# Mutating a minibinder against Brachyspira nicotinamidase

The target was nicotinamidase from Brachyspira: MEYKQIVNEDYIAKEENPIKQSDIYKLAEEFAKSSDNKKSENNYAMLIVDAQRDFVDTEKGALPVRGAKQDISRITKFIFENINSISAIYTTIDTHRYDAIFHPCLWKDKEGNDVKPFTEITIEKIENKEVIPVFEDIQIDYVRTLKSQGSQNLIVWPYHCIYATDGWLIEKQLSNMLLFYERAKNTTVNRIVKGTDKFSEMYGAIKQEVVSKYTSNNSHTWIYTMKDYDKIYICGEAKDYCVYETVKQLCEEYDSSVRSKLYVMMNCCSSIGDEIKCNLKYKELSKKYGINLIEI

Starting binder: MKLLNMTEEELREVIKERARKSMKENGVDDEEIFEEVVDYAMFIIQRDKEDDSEEFIDEAVDERLDARGLLKNR

Folding the sequences together gives this model.
């Protein structure tokens, strides 16, 4: 059983997937019966944040992240090489409506057009009428709340990860590995949908950036089950947004005994913005909460 | 050359110039990509607020081209 039978490296970050799903399941069934399928003393969990086509596909993705292709390569190899020790896989799935507060159509410029992607929304820009909210009081209150919390400013992104579109799908080579893993180990990957609210961002997978009467309820079941594994490896996209905020939220929810089991795979996630500043923020979390920063 | 204390409109025009130059050097002639590169670079420069030099602008432009697989010799 070879890695290349499951993941074709030439097709990472591509629209096409040359490996058939039925062939993945046949290989997995053979692995499950084989002597290579061993019980391990180790029981690790892996948390893969938003490894979706819109963030990875260089040509067709709405918001490709530099380095995401290499992240997928390392993640899939790590799963394959450690398949007997990884007892659970959790994957978050950014799932958006088009008419969300972080998409262009909820803000207008001075000419009455939708604001451009990558526009930072600040109270100053609203006061200067550089950006005009479509749902005035709700959107203004949101931006004010972000500032008062010391949260990241609202960014208007390109439309991305729209529910049930190609860009929303898990990257196809990673999907091959996850299907192999499920059938080979007779388990299911825990899939965690996030980001469905109209009037709130949800970078972190545990709760919205602003919780209000407009936000959906959040299930805590998955973090309750994940805390019991021996080590929890964390990776995915983007390093400075969804991964960072998810790690931070886990630190706030877990006690020190669980935090010491968190292992952020620093070379298995990539930044939209400045990587050096991003890495400093992770070092601050490590110092404050005692989480581990590793490279593979 | 250092570009400090520019207005938003001044910064955008400088970024457009640097984007056109880099895209031409990389053989990219696509208006949708140009708009994306400009908007991204505006975002990065304004967010960091530490440096609007030509070098930093060129880095932001090239990072977006790289994310699209369009940066030659990288």
């Amino acid at each position: 059983m070879e890695y290349k039978q499951i993941v074709n490296e030439d097709y990472i970050a591509k629209e096409e997937n040359p490996i058939k799903q039925s062939d993945i399941y046949k290989l997995a069934e053979e692995f499950a019966k084989s002597s290579d399928n061993k019980k391990s003393e180790n029981n690790y969990a892996m948390l893969i944040v938003d490894a979706q086509r819109d963030f990875v596909d260089t040509e067709k993705g709405a918001l490709p992240v530099r380095g995401a292709k290499q992240d997928i390569s390392r993640i899939t190899k790590f799963i394959f090489e450690n398949i007997n020790s990884i007892s659970a896989i959790y994957t978050t799935i950014d799932t958006h409506r088009y008419d969300a507060i972080f998409h262009p159509c909820l803000w207008k410029d001075k000419e009455g057009n939708d604001v451009k992607p990558f526009t930072e929304i600040t109270i100053e820009k609203i006061e200067n009428k550089e950006v005009i909210p479509v749902f005035e009081d709700i959107q203004i209150d949101y931006v004010r709340t972000l500032k008062s919390q010391g949260s990241q400013n609202l960014i208007v992104w390109p439309y991305h990860c729209i529910y049930a579109t190609d860009g929303w799908l898990i990257e196809k080579q990673l999907s091959n590995m996850l299907l192999f893993y499920e059938r080979a180990k007779n388990t299911t990957v825990n899939r965690i949908v996030k980001g469905t609210d109209k009037f709130s961002e949800m970078y972190g997978a545990i709760k919205q950036e602003v919780v209000s009467k407009y936000t959906s309820n959040n299930s805590h079941t998955w973090i309750y089950t994940m805390k019991d594994y021996d080590k929890i490896y964390i990776c995915g996209e983007a390093k400075d947004y969804c991964v960072y905020e998810t790690v931070k939220q886990l630190c706030e929810e877990y006690d020190s005994s669980v935090r010491s089991k968190l292992y952020v795979m620093m070379n298995c996630c990539s930044s939209i913005g400045d990587e050096i500043k991003c890495n400093l923020k992770y070092k601050e979390l490590s110092k404050k909460y005692g989480i581990n920063l590793i490279e593979i | 050359m250092k570009l400090l204390n520019m207005t938003e409109e001044e910064l955008r025009e400088v970024i457009k110039e640097r984007a056109r130059k880099s895209m031409k050097e990389n053989g990219v002639d696509d208006e949708e990509i140009f708009e994306e590169v400009v908007d991204y670079a505006m975002f990065i420069i304004q967010r960091d607020k530490e440096d609007d030099s030509e070098e930093f602008i060129d880095e932001a432009v090239d990072e977006r081209l790289d994310a699209r697989g369009l940066l030659k010799n990288r």

All structures and binding effects here were computed, and confirming them would take experiments.

## Helices 2 and 3 against the target's loops

The first variant was A67Q, in binder helix 3, where the alanine rested against target R66. With this mutation, the binder was predicted to hold the target far less firmly. No reliable bound arrangement emerged, so there were no contacts to inspect, but glutamine may have been too bulky for the space.

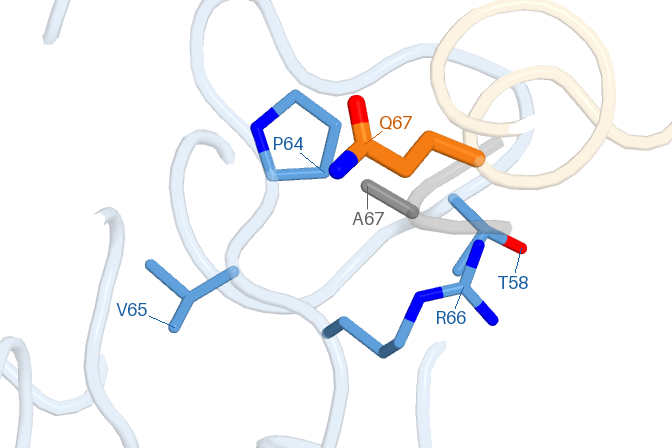
A67Q near target T58, P64, V65 and R66, with the old side chain gray, the new one orange and target residues blue. Throughout, dashed lines are the polar contacts of just the one model drawn; the text follows the consensus of the predictions, so the two can differ.

E36D shortened a helix 2 glutamate that only grazed target F118. Its predicted affinity came out behind that of the working design, still the starting sequence. The aspartate also grazed F118, and binder R64 gained contact with that ring. However, binder R68 lost its hydrogen bonds to the backbone of target T58 and E59, and binder R74 approached the like-charged target R66. Those indirect shifts may explain the cost.

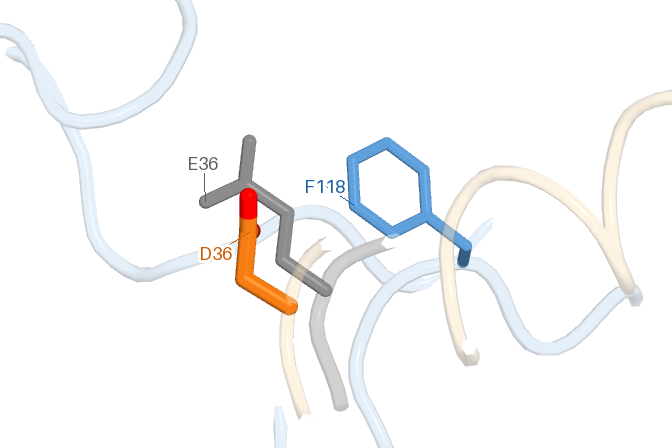
E36D beside target F118.

A67S added a hydroxyl to the alanine lying against target R66. The computed verdict was a loss. Serine leaned on target P64 instead, and the salt bridge to R66 passed from binder E63 to binder D66. Together with the larger penalty for glutamine, this suggested a preference for something small and nonpolar.

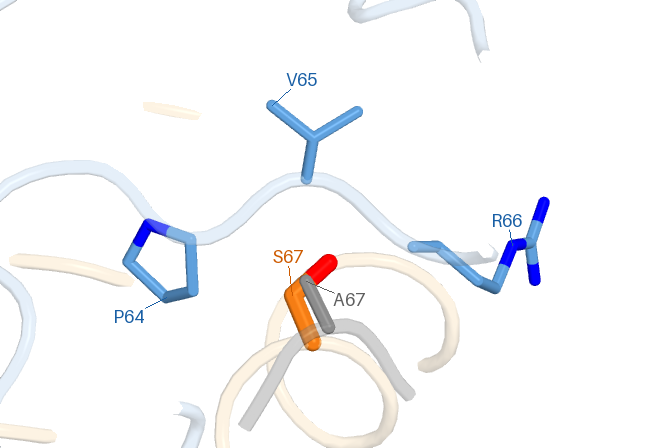
A67S with target P64, V65 and R66.

D39V replaced a helix 2 aspartate that lay against target K116. Where this mutation was made, modelled affinity fell. Valine touched target F118 instead, while binder R47 gained a salt bridge to target E120 and contact with target I155. Those additions apparently did not make up for removing an acid from beside the lysine.

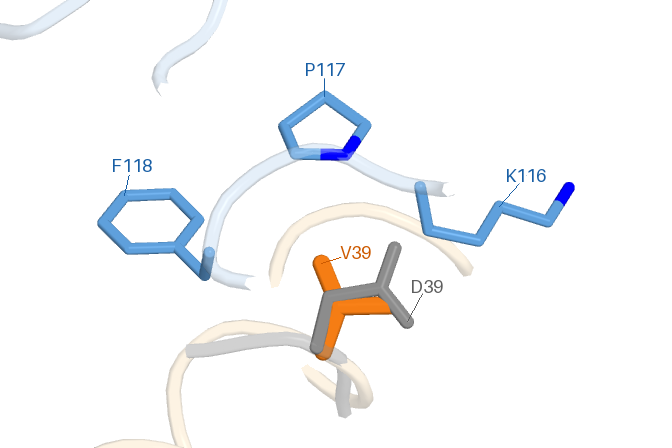
D39V with target K116, P117 and F118.

R68F changed a helix 3 arginine that hydrogen-bonded to the backbone of target T58, E59 and G61 and pressed against P64. For the modelled complex, this was a strongly affinity-reducing change, and the binder could no longer be placed with confidence. A phenyl ring cannot donate hydrogen bonds as arginine does, which probably left this loop without its anchor.

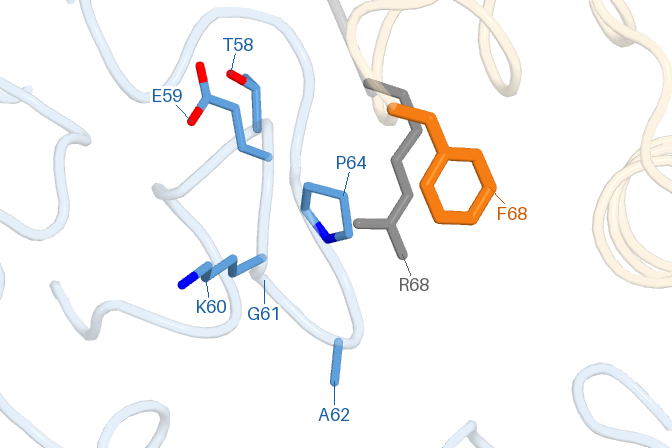
R68F beside target T58, E59, K60, G61, A62 and P64.

## The aromatic residues of helix 2

Y40W enlarged a binder tyrosine that touched target F118 and hydrogen-bonded to the backbone of target I272. Predicted affinity seemed about the same as the working design's, so tyrosine stayed. Tryptophan lost the hydrogen bond but lay against both F118 and I272, plausibly an even trade.

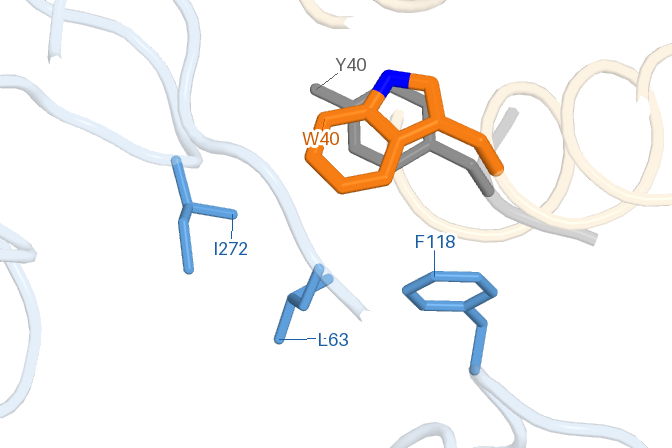
Y40W among target L63, F118 and I272.

F43Q put a polar amide in place of the binder ring nestled against target F118 and I155. With it, the binder was expected to hold the target much less firmly. The prediction gave no dependable complex, and the likely cause was lost hydrophobic packing.

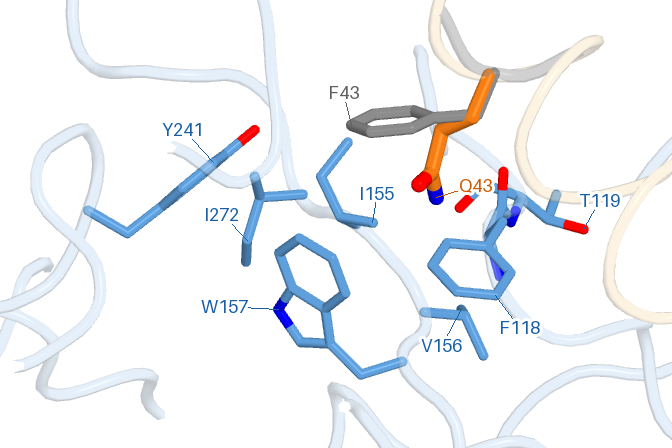
F43Q laid onto the earlier design's pose, with target F118, T119, I155, V156, W157, Y241 and I272.

F43R swapped the same ring, the partner of target F118 and I155, for a long, charged side chain. Its computed affinity came out far behind the working design's, again without a trustworthy binding mode. Both results suggested that this greasy patch tolerates polar groups poorly, since burying them means stripping away their water.

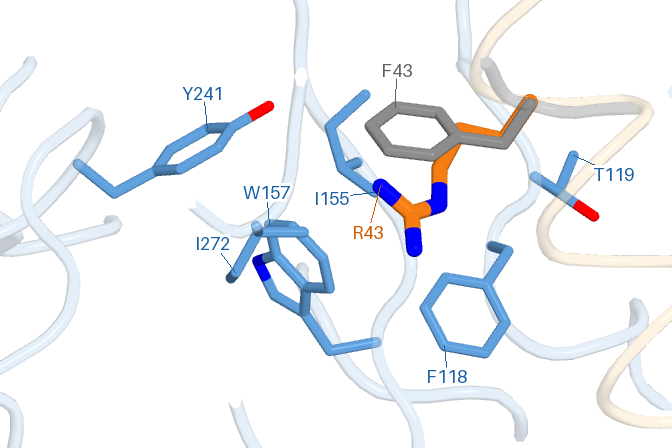
F43R superimposed on the earlier design's pose, with target F118, T119, I155, W157, Y241 and I272.

## Helix 3 and the loop leading into it

E63Q neutralized a helix 3 glutamate that lay along target R66 and formed a salt bridge with it. The predicted verdict was a gain, and this variant became the working design. Glutamine gave up the salt bridge but stayed against R66 and hydrogen-bonded to the backbone of target I272 and G273. An amide can donate hydrogen bonds where a carboxylate cannot, which probably let it engage both target loops.

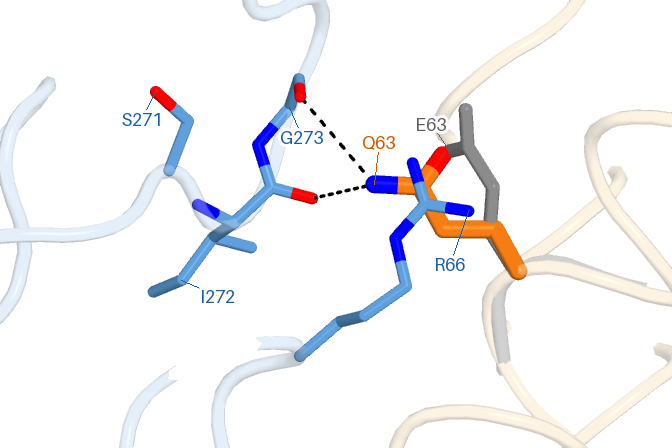
E63Q with target R66, S271, I272 and G273.

D51L, made on top of E63Q, replaced a binder loop aspartate that had no lasting contact with the target. Here predicted affinity climbed, and the working design became D51L/E63Q. Leucine found no regular partner either. Elsewhere, binder R47 gained a salt bridge to target E120, binder D48 moved near the like-charged target D274, and binder Q63 lost its bond to target G273. These mixed changes did not clearly explain the improvement.

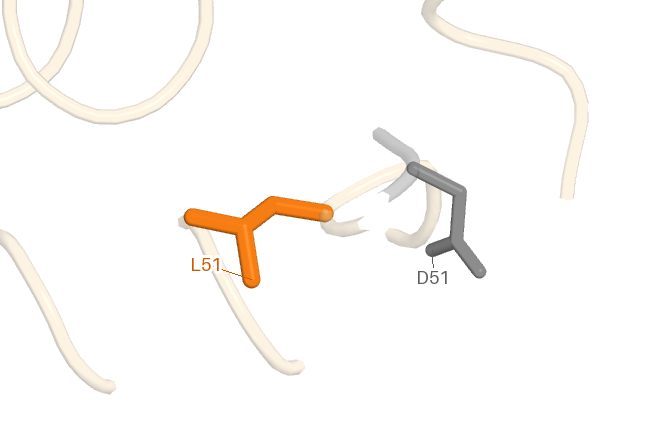
D51L, with no target residue close enough to draw.

E59D shortened the binder's own E59, a helix 3 residue without a consistent target partner. In the computed complex this was essentially affinity-neutral, and it was not kept. The aspartate likewise stayed off the target, so a swap that preserved the charge presumably had little to disturb.

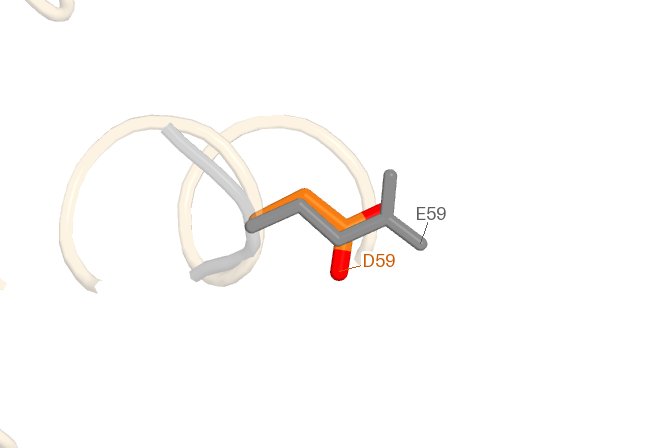
Binder mutation E59D, with no target residue within drawing range.

## Helices 1 and 2 near target K116 and the I272 loop

I44R introduced a positive charge where a helix 2 isoleucine had only brushed target I272 and G273. Modelled affinity appeared about level with the working design's, and isoleucine was retained. Arginine reached target G273 and D274, forming a salt bridge with the latter. Binder E50 also paired with target K277 and binder Q63 regained its bond to G273, but binder D66 lost its salt bridge to target R66. That loss, plus the cost of desolvating charges, may have cancelled the gains.

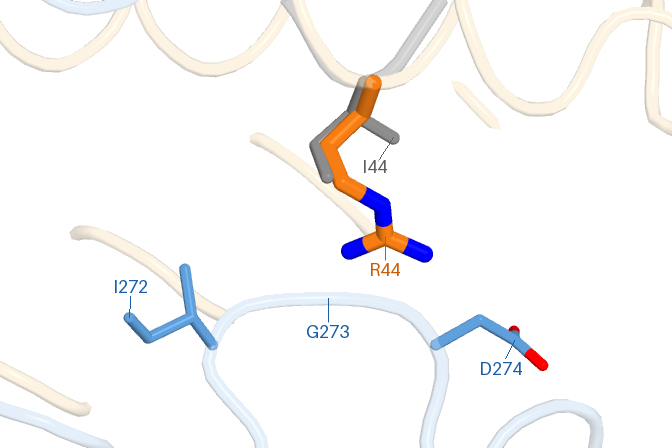
I44R beside target I272, G273 and D274.

R12Y removed a helix 1 arginine that touched target K116 despite their shared positive charge. With this mutation, the binder was predicted to hold the target about as firmly, leaving the working design unchanged. Tyrosine made no persistent contact, so any relief from repulsion was perhaps offset by lost packing.

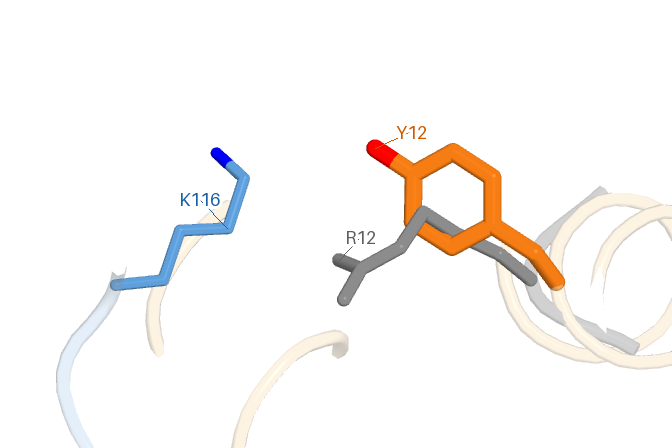
R12Y near target K116.

Y40I put a shorter, branched side chain in place of the binder tyrosine spanning target F118 and the I272 backbone. Its predicted affinity came out far behind the working design's. Isoleucine still touched F118 but no longer engaged I272. Binder R12 and D39 stopped packing against target K116, although D39 gained a salt bridge to it, and binder D66 lost its bridge to target R66. Since tryptophan had been tolerated, the position probably needed a ring large enough to reach both loops.

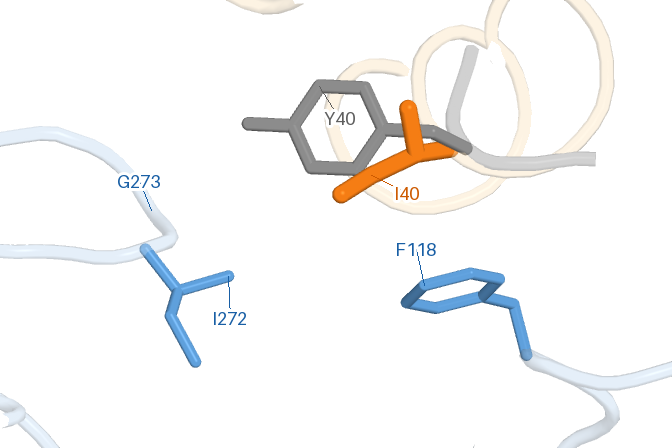
Y40I with target F118, I272 and G273.

## The interface as a whole

The best design was D51L/E63Q, predicted to bind far better than the start and with a confidently modelled interface.

Its sequence: MKLLNMTEEELREVIKERARKSMKENGVDDEEIFEEVVDYAMFIIQRDKELDSEEFIDEAVDQRLDARGLLKNR

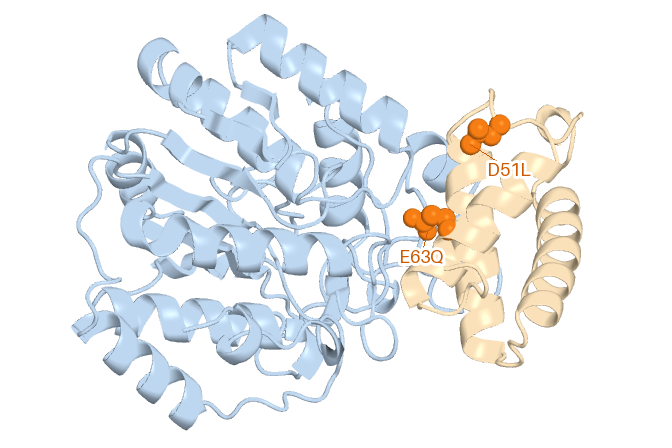
The whole final complex, with the target pale blue, the binder pale orange and the side chains changed by D51L/E63Q as orange spheres.

The predictions favored a binder that combined aromatic packing with hydrogen bonds to the target's loop backbones. On helix 2, that meant a hydrophobic ring at 43 against target F118 and I155, a large aromatic at 40 reaching target F118 and I272, and aspartate at 39 beside target K116. On helix 3, it meant arginine at 68 for the backbone of target T58, E59 and G61, alanine at 67 against target R66, and glutamine at 63 linking R66 with the I272 backbone. Leucine was preferred to aspartate at binder position 51, for unclear reasons.

The computed results argued against polar residues at binder position 43, larger or more polar ones at 67, a short aliphatic at 40, removing the donors at 68, and shortening E36. An extra salt bridge to target D274 brought no net predicted benefit.